The binder covers a stretch of strands, together with neighbouring loops and both ends of the chain, on a Reelin domain-containing protein from Salmoninae. All structures and binding effects here are computed rather than measured, and may be mistaken.

Target sequence: MLPGNSFHGSTGQSSSSPYTVTVNQTNYQPGDTIQVTLSGTFTYRGFLLEAHEEGQNKAVGTFSLGSGTGIVLVPCNGIAASGVSQSINQPRSSVTVTWTAPYSSSLGNIIVKSTFMQTSSVFWIAVPSMTVNRLSSIVNNNYSSYYNNYSSYYNNYCS

Starting 63-residue minibinder: VIPKLDLKGKSEEEQVIRMFMFADYLIDTGKLKDSEEILKEQGLTPKQRDNFIFNAAKVVAHR

Computed backbone of the complex, before any changes:
Amino acid sequence: MLPGNSFHGSTGQSSSSPYTVTVNQTNYQPGDTIQVTLSGTFTYRGFLLEAHEEGQNKAVGTFSLGSGTGIVLVPCNGIAASGVSQSINQPRSSVTVTWTAPYSSSLGNIIVKSTFMQTSSVFWIAVPSMTVNRLSSIVNNNYSSYYNNYSSYYNNYCS
Amino acid sequence: VIPKLDLKGKSEEEQVIRMFMFADYLIDTGKLKDSEEILKEQGLTPKQRDNFIFNAAKVVAHR
């Protein structure tokens, strides 16, 4: 931007975002892969995509890319591949990447968020997806987690 | 002394990361307003300066 300080005067748009972050499932378990799509009725020329635990400001999980160009993985909060950014200022209307949930026993619900840049001075910050709910379920398999507590002994005599 | 934003011979990923780090430096030192002049003095092309502006704006939005 030739004027120099245009984004110093911009704090992001307060209007509703013309861009959407879509997930292909609204629940997850550790290790799940989720397709994330960045789309809109107008093109965007830049973005920064992260996944956060609901109510937190730290990036979680990791992304992987397909065979596209002009898009790179970046580290966020010291976590490799935890963010996705454009590498080239070019128009886009749809980008799909894959997010992988970490193997954390304490991680709650996830929201995938992206900042979208229509221009260097016209952008929408942290546009959220639908919440991706952490599945809480009783594991019905030979999982030996019961050995480390009552469940281990219980497994012995329930089988 | 202002560090050089060196992009020559770097991969796309490295260039983005270097632009993020340089933007962080300029924000932290209060020099983001001067970025266009600084980058011109360092010999960056108009296209490189435009790419930097988009990456710097994302850093501002993310902080």

Each trial makes one mutation in the baseline, the best binder so far. The starting design has no reliably modelled position on the target.

Is it true that the Met21 to Gln variant binds more poorly than the baseline?

Prediction: No, it binds more strongly. The binder now settles into place, with Gln21, in helix 1, lying against the target's Tyr154 and Tyr157 and hydrogen bonding to the latter. An amide can make a bond that methionine cannot, which may help. Gln21 is kept.

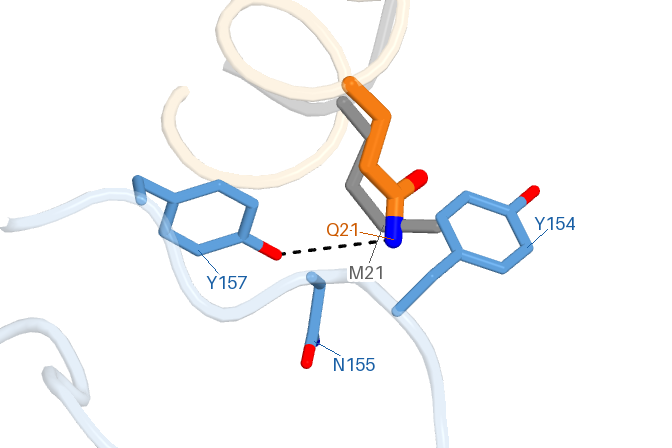
Met21 to Gln near the target's Tyr154 and Tyr157, with the old side chain gray, the new one orange and target residues blue. These views use one predicted model apiece and draw its polar contacts as dashes; the text counts only contacts that most of the models share.

Does Glu13 to Phe lose or gain affinity?

Prediction: It loses a great deal. Glu13, in helix 1, rests on the target's Val72, but with phenylalanine the binder has no dependable placement. A rigid ring may not fit where a flexible, charged chain does. Glu13 stays.

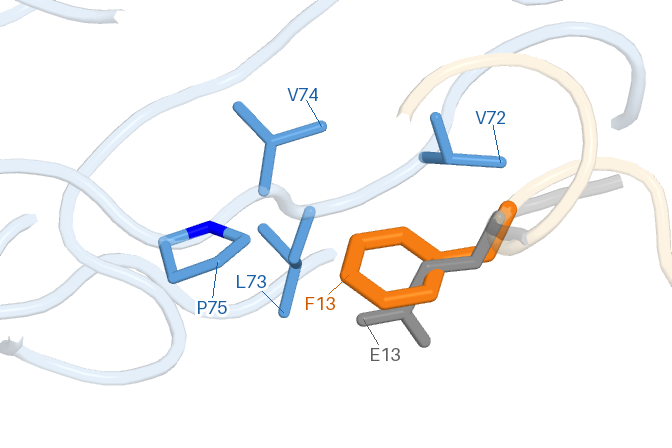
Glu13 to Phe, laid onto the earlier pose, near the target's Val72 and Leu73.

What is the binding outcome of Phe20 to Arg?

Prediction: Severely impaired binding. Phe20, in helix 1, packs against the target's Tyr157, whereas the arginine variant cannot be placed with confidence. A charged chain is probably a poor substitute for that pairing of rings. Phe20 stays.

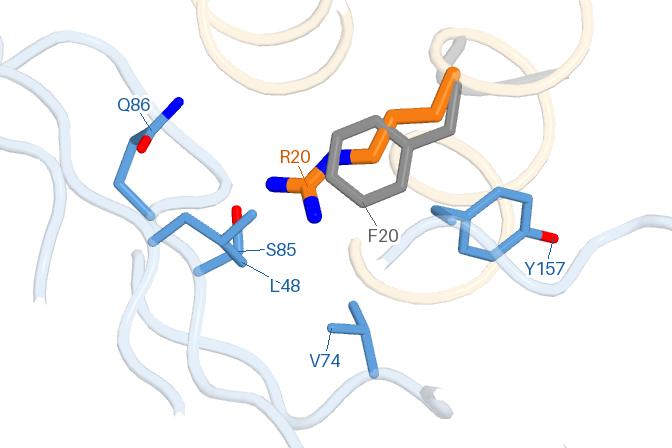
Phe20 to Arg, laid onto the earlier pose, near the target's Leu48 and Tyr157.

Does binding rise after Lys33 to Arg?

Prediction: No, it stays about flat. Lys33, in a binder loop, touches the target's Met1, while arginine finds no lasting partner. That contact seems to matter little, and the baseline is unchanged.

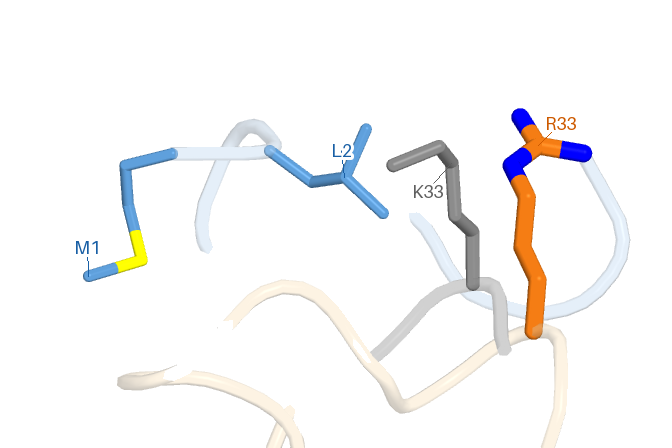
Lys33 to Arg beside the target's Met1 and Leu2.

Does Lys58 to Met retain, exceed or fall short of the baseline's binding?

Prediction: It far exceeds it. Lys58, in helix 3, packs on the target's Phe47 and Met117 and hydrogen bonds to Ser85, Gln86 and the Phe47 backbone. Methionine gives up those bonds, keeps the packing and adds the target's Leu48 and Thr115. This largely hydrophobic patch probably prefers a neutral chain, since burying a charge is costly. Met58 joins the baseline.

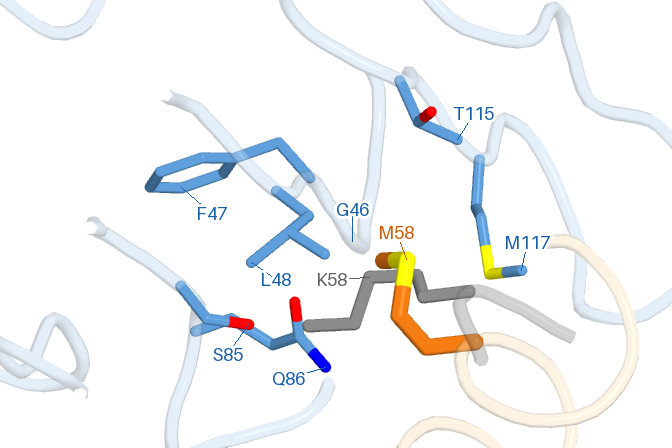
Lys58 to Met among the target's Phe47, Leu48, Thr115 and Met117.

Does Ile53 to Val compromise binding?

Prediction: No, binding is essentially intact. Ile53, in helix 3, sits against the target's Met1 and Leu2, while the shorter valine only grazes Met1, Pro3 and Ser120. The lighter contact makes little difference in this design, and Ile53 remains.

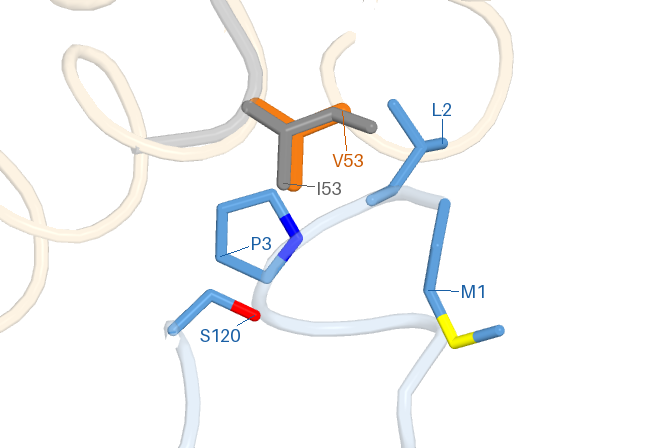
Ile53 to Val near the target's Met1, Leu2, Pro3 and Ser120.

Would a colleague be right to expect weaker binding from Asp50 to His?

Prediction: Yes, much weaker. Either side chain at this helix 3 position touches and hydrogen bonds to the target's Asn89, so the local contacts do not explain the drop. Elsewhere, the binder's Phe20 leaves the target's Tyr157 and its Ile53 leaves Leu2, suggesting that the bulkier ring shifts the fit. Asp50 stays.

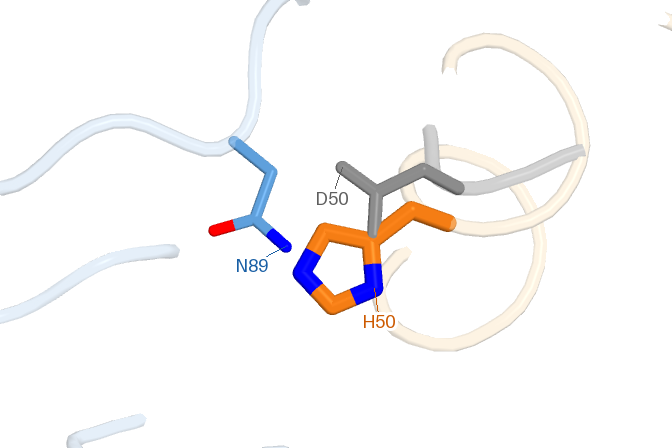
Asp50 to His next to the target's Asn89.

Is affinity lost or gained with Gln15 to Ile?

Prediction: It is gained, by a wide margin. Neither residue at this helix 1 position keeps contact with the target. The binder's Lys47 gains a hydrogen bond to the backbone of the target's Asn89, while the binder's Asn55 loses one to Gln86. Isoleucine may steady the binder's own fold, though the contacts cannot show that. Ile15 is carried forward.

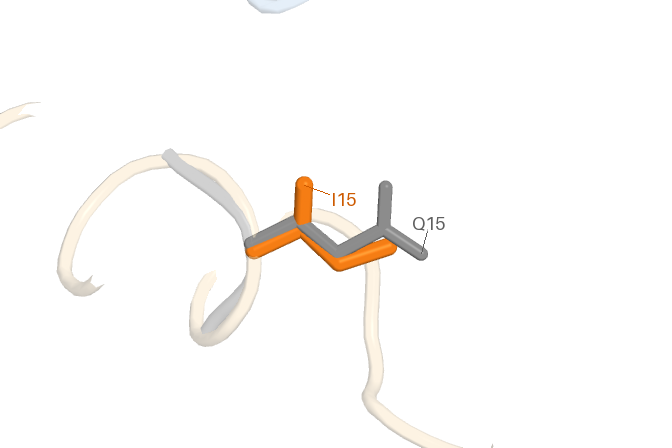
Gln15 to Ile, with no target residue close enough to be drawn.

How does binding fare with Met58 to Lys?

Prediction: It is badly impaired. Lysine hydrogen bonds to the target's Ser85 and the backbones of Phe47 and Gln86, and still reaches Leu48 and Met117, but loses methionine's contact with Thr115. The extra bonds apparently do not repay the burial of a charge. Met58 stays.

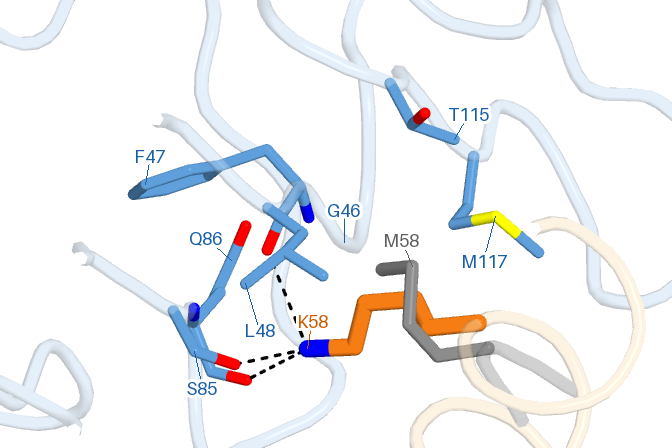
Met58 to Lys among the target's Phe47, Ser85, Gln86 and Met117.

Does binding rise after Ile53 to Val, now that the baseline carries Ile15?

Prediction: Yes, it rises. Isoleucine here touches the target's Leu2 and Pro3, and valine only Leu2. Farther along helix 3, the binder's His62 trades packing on the target's Thr115 for Tyr157 and Cys158, with a hydrogen bond to the Tyr157 backbone. The smaller side chain may let the helix settle differently. Since this mutation was neutral earlier, its effect seems to depend on context. Val53 is adopted.

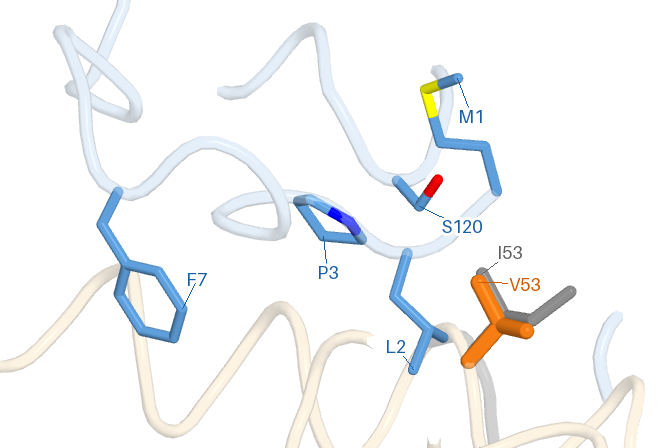
Ile53 to Val near the target's Leu2 and Pro3.

Does Met58 to Phe match, exceed or fall short of the baseline?

Prediction: It falls far short. Phenylalanine touches all of methionine's partners and the target's Gly46 too, so lost contacts are not the explanation. Taken with the lysine results, this suggests that the site needs a side chain that is both nonpolar and slim enough to bend into place. Met58 stays.

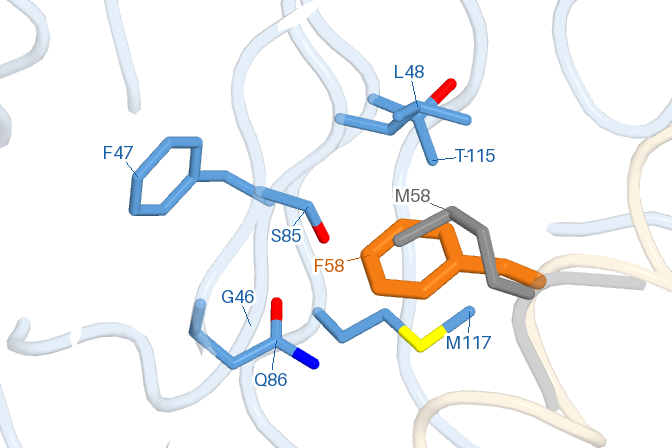
Met58 to Phe among the target's Gly46, Phe47, Leu48 and Met117.

Is binding compromised by Phe20 to Asn?

Prediction: Yes, it is. Asparagine still meets the target's Tyr157, but the binder's Asp24 loses its packing on Asn156 and its His62 loses the bond to the Tyr157 backbone. Like arginine, asparagine lacks the nonpolar ring that probably steadies this end of the target. Phe20 stays.

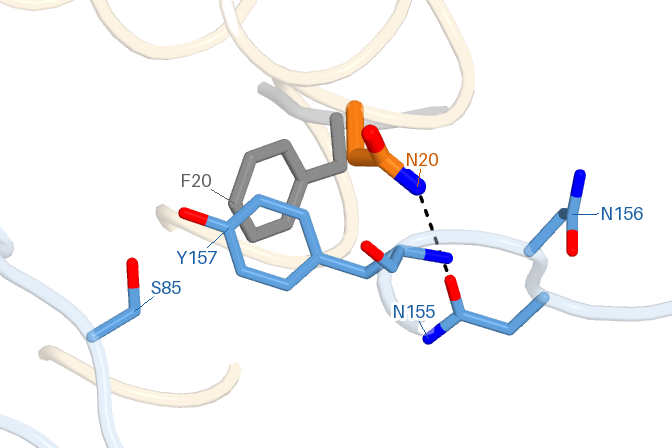
Phe20 to Asn near the target's Asn156 and Tyr157.

Is it true that the Asn51 to His variant binds more poorly than the baseline?

Prediction: Yes, far more poorly. Asn51, in helix 3, hydrogen bonds to the backbone of the target's Ser87 and Asn89 and packs on Ile88. Histidine merely brushes Ser87. The small amide seems to match this loop's backbone in a way the ring cannot. Asn51 stays.

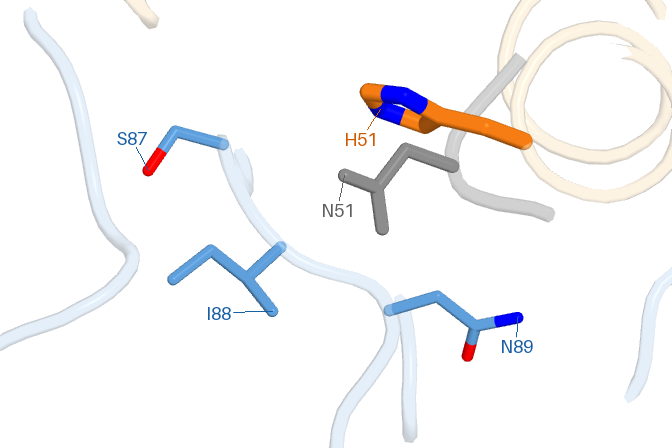
Asn51 to His beside the target's Ser87, Ile88 and Asn89.

Does Val16 to Ile gain or lose affinity?

Prediction: It loses heavily. Val16, in helix 1, lies against the target's Val72 and Ser87. Isoleucine touches Val72 and Val74 instead, and the binder's Glu13 comes off the target's Leu73. One extra carbon may be enough to displace the helix in a snug spot. Val16 stays.

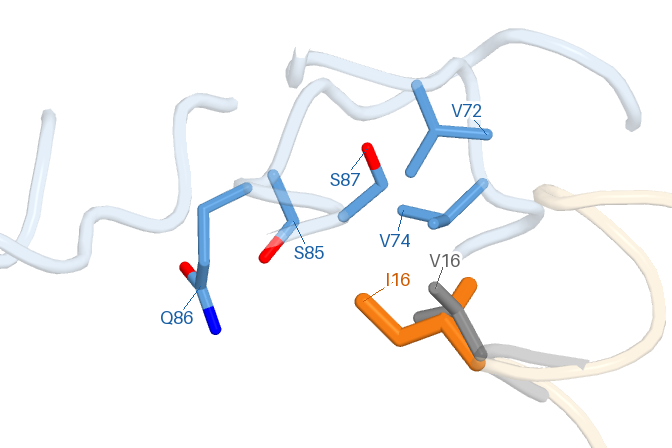
Val16 to Ile near the target's Val72, Val74 and Ser87.

What does Lys47 to Glu do to binding?

Prediction: It leaves it about unchanged. Lys47, in helix 3, hydrogen bonds to the backbone of the target's Asn89, whereas glutamate only skims Ile88. Neither the bond nor the sign of the charge appears essential. The baseline keeps Lys47.

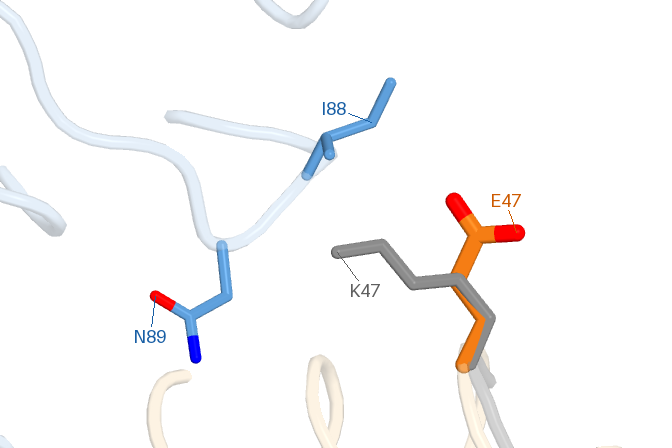
Lys47 to Glu beside the target's Ile88 and Asn89.

Does binding go up after Leu32 to Lys?

Prediction: No, it falls. Leu32, in a binder loop, packs on the target's Leu2 and Phe7, and lysine holds only Phe7. The binder's His62 also leaves the target's Tyr157. A charged tip probably suits this hydrophobic pair less well. Leu32 stays.

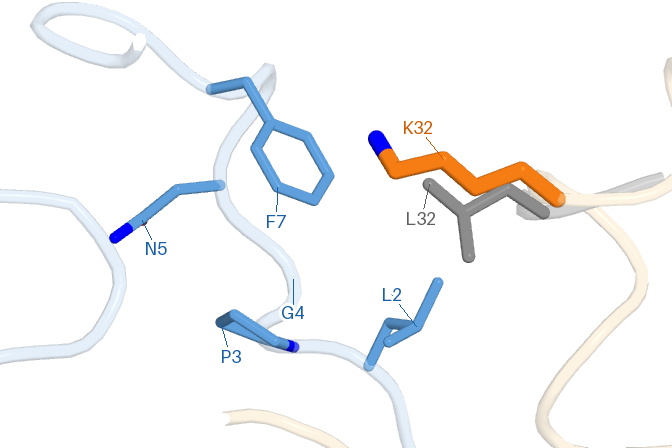
Leu32 to Lys near the target's Leu2 and Phe7.

Does Leu32 to Phe retain, exceed or fall short of the baseline's binding?

Prediction: It falls well short, by a large margin. The ring lies on the target's Pro3 and Gly4 instead of Leu2 and Phe7, and the binder's His62 again loses Tyr157. Being hydrophobic seems insufficient without leucine's size and shape. Leu32 stays.

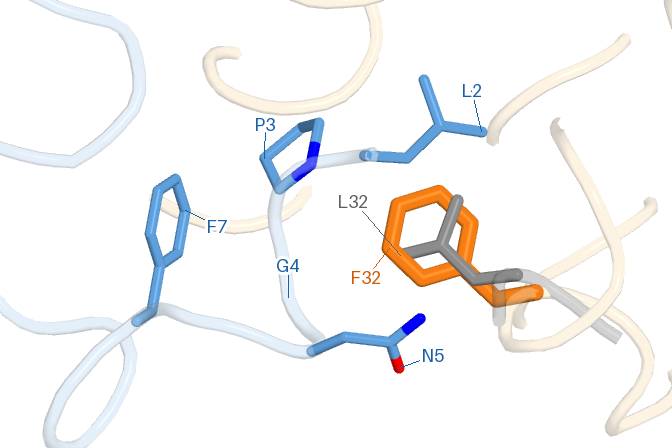
Leu32 to Phe near the target's Leu2, Pro3, Gly4 and Phe7.

The best design overall carries Ile15, Gln21, Val53 and Met58. It has a confidently modelled interface and is predicted to bind far better than the start.

Final sequence: VIPKLDLKGKSEEEIVIRMFQFADYLIDTGKLKDSEEILKEQGLTPKQRDNFVFNAAMVVAHR

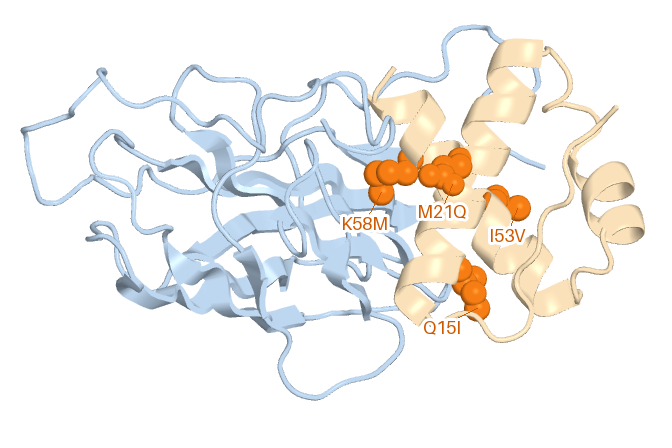
The final complex, with the target pale blue, the binder pale orange and the side chains that differ from the start as orange spheres.

What does this target want from a binder?

On helix 3, the predictions favor flexible, nonpolar Met58 against the target's Phe47, Leu48, Thr115 and Met117, and compact, polar Asp50 and Asn51 along the target's Ser87 to Asn89 loop. Small Val53 suits the target's Leu2, at least alongside Ile15. The binder's Phe54, Ala57, Ala61 and His62 complete this face, though no trial mutates them.

On helix 1, they favor small Val16 against the target's Val72, aromatic Phe20 against Tyr157, and glutamate over phenylalanine at position 13. Ile15 and Gln21 are favored too, although neither makes a steady target contact in the final model. In the binder's loop, Leu32 fits the target's Leu2 and Phe7, while binder positions 33 and 47 tolerate the changes tried.

The predictions argue against a charge at binder positions 20, 32 or 58, a small polar residue at 20, and the bulkier replacements tried at 13, 16, 32, 50, 51 and 58. Side chains that match each patch in shape and polarity are expected to do better than those that simply add contacts.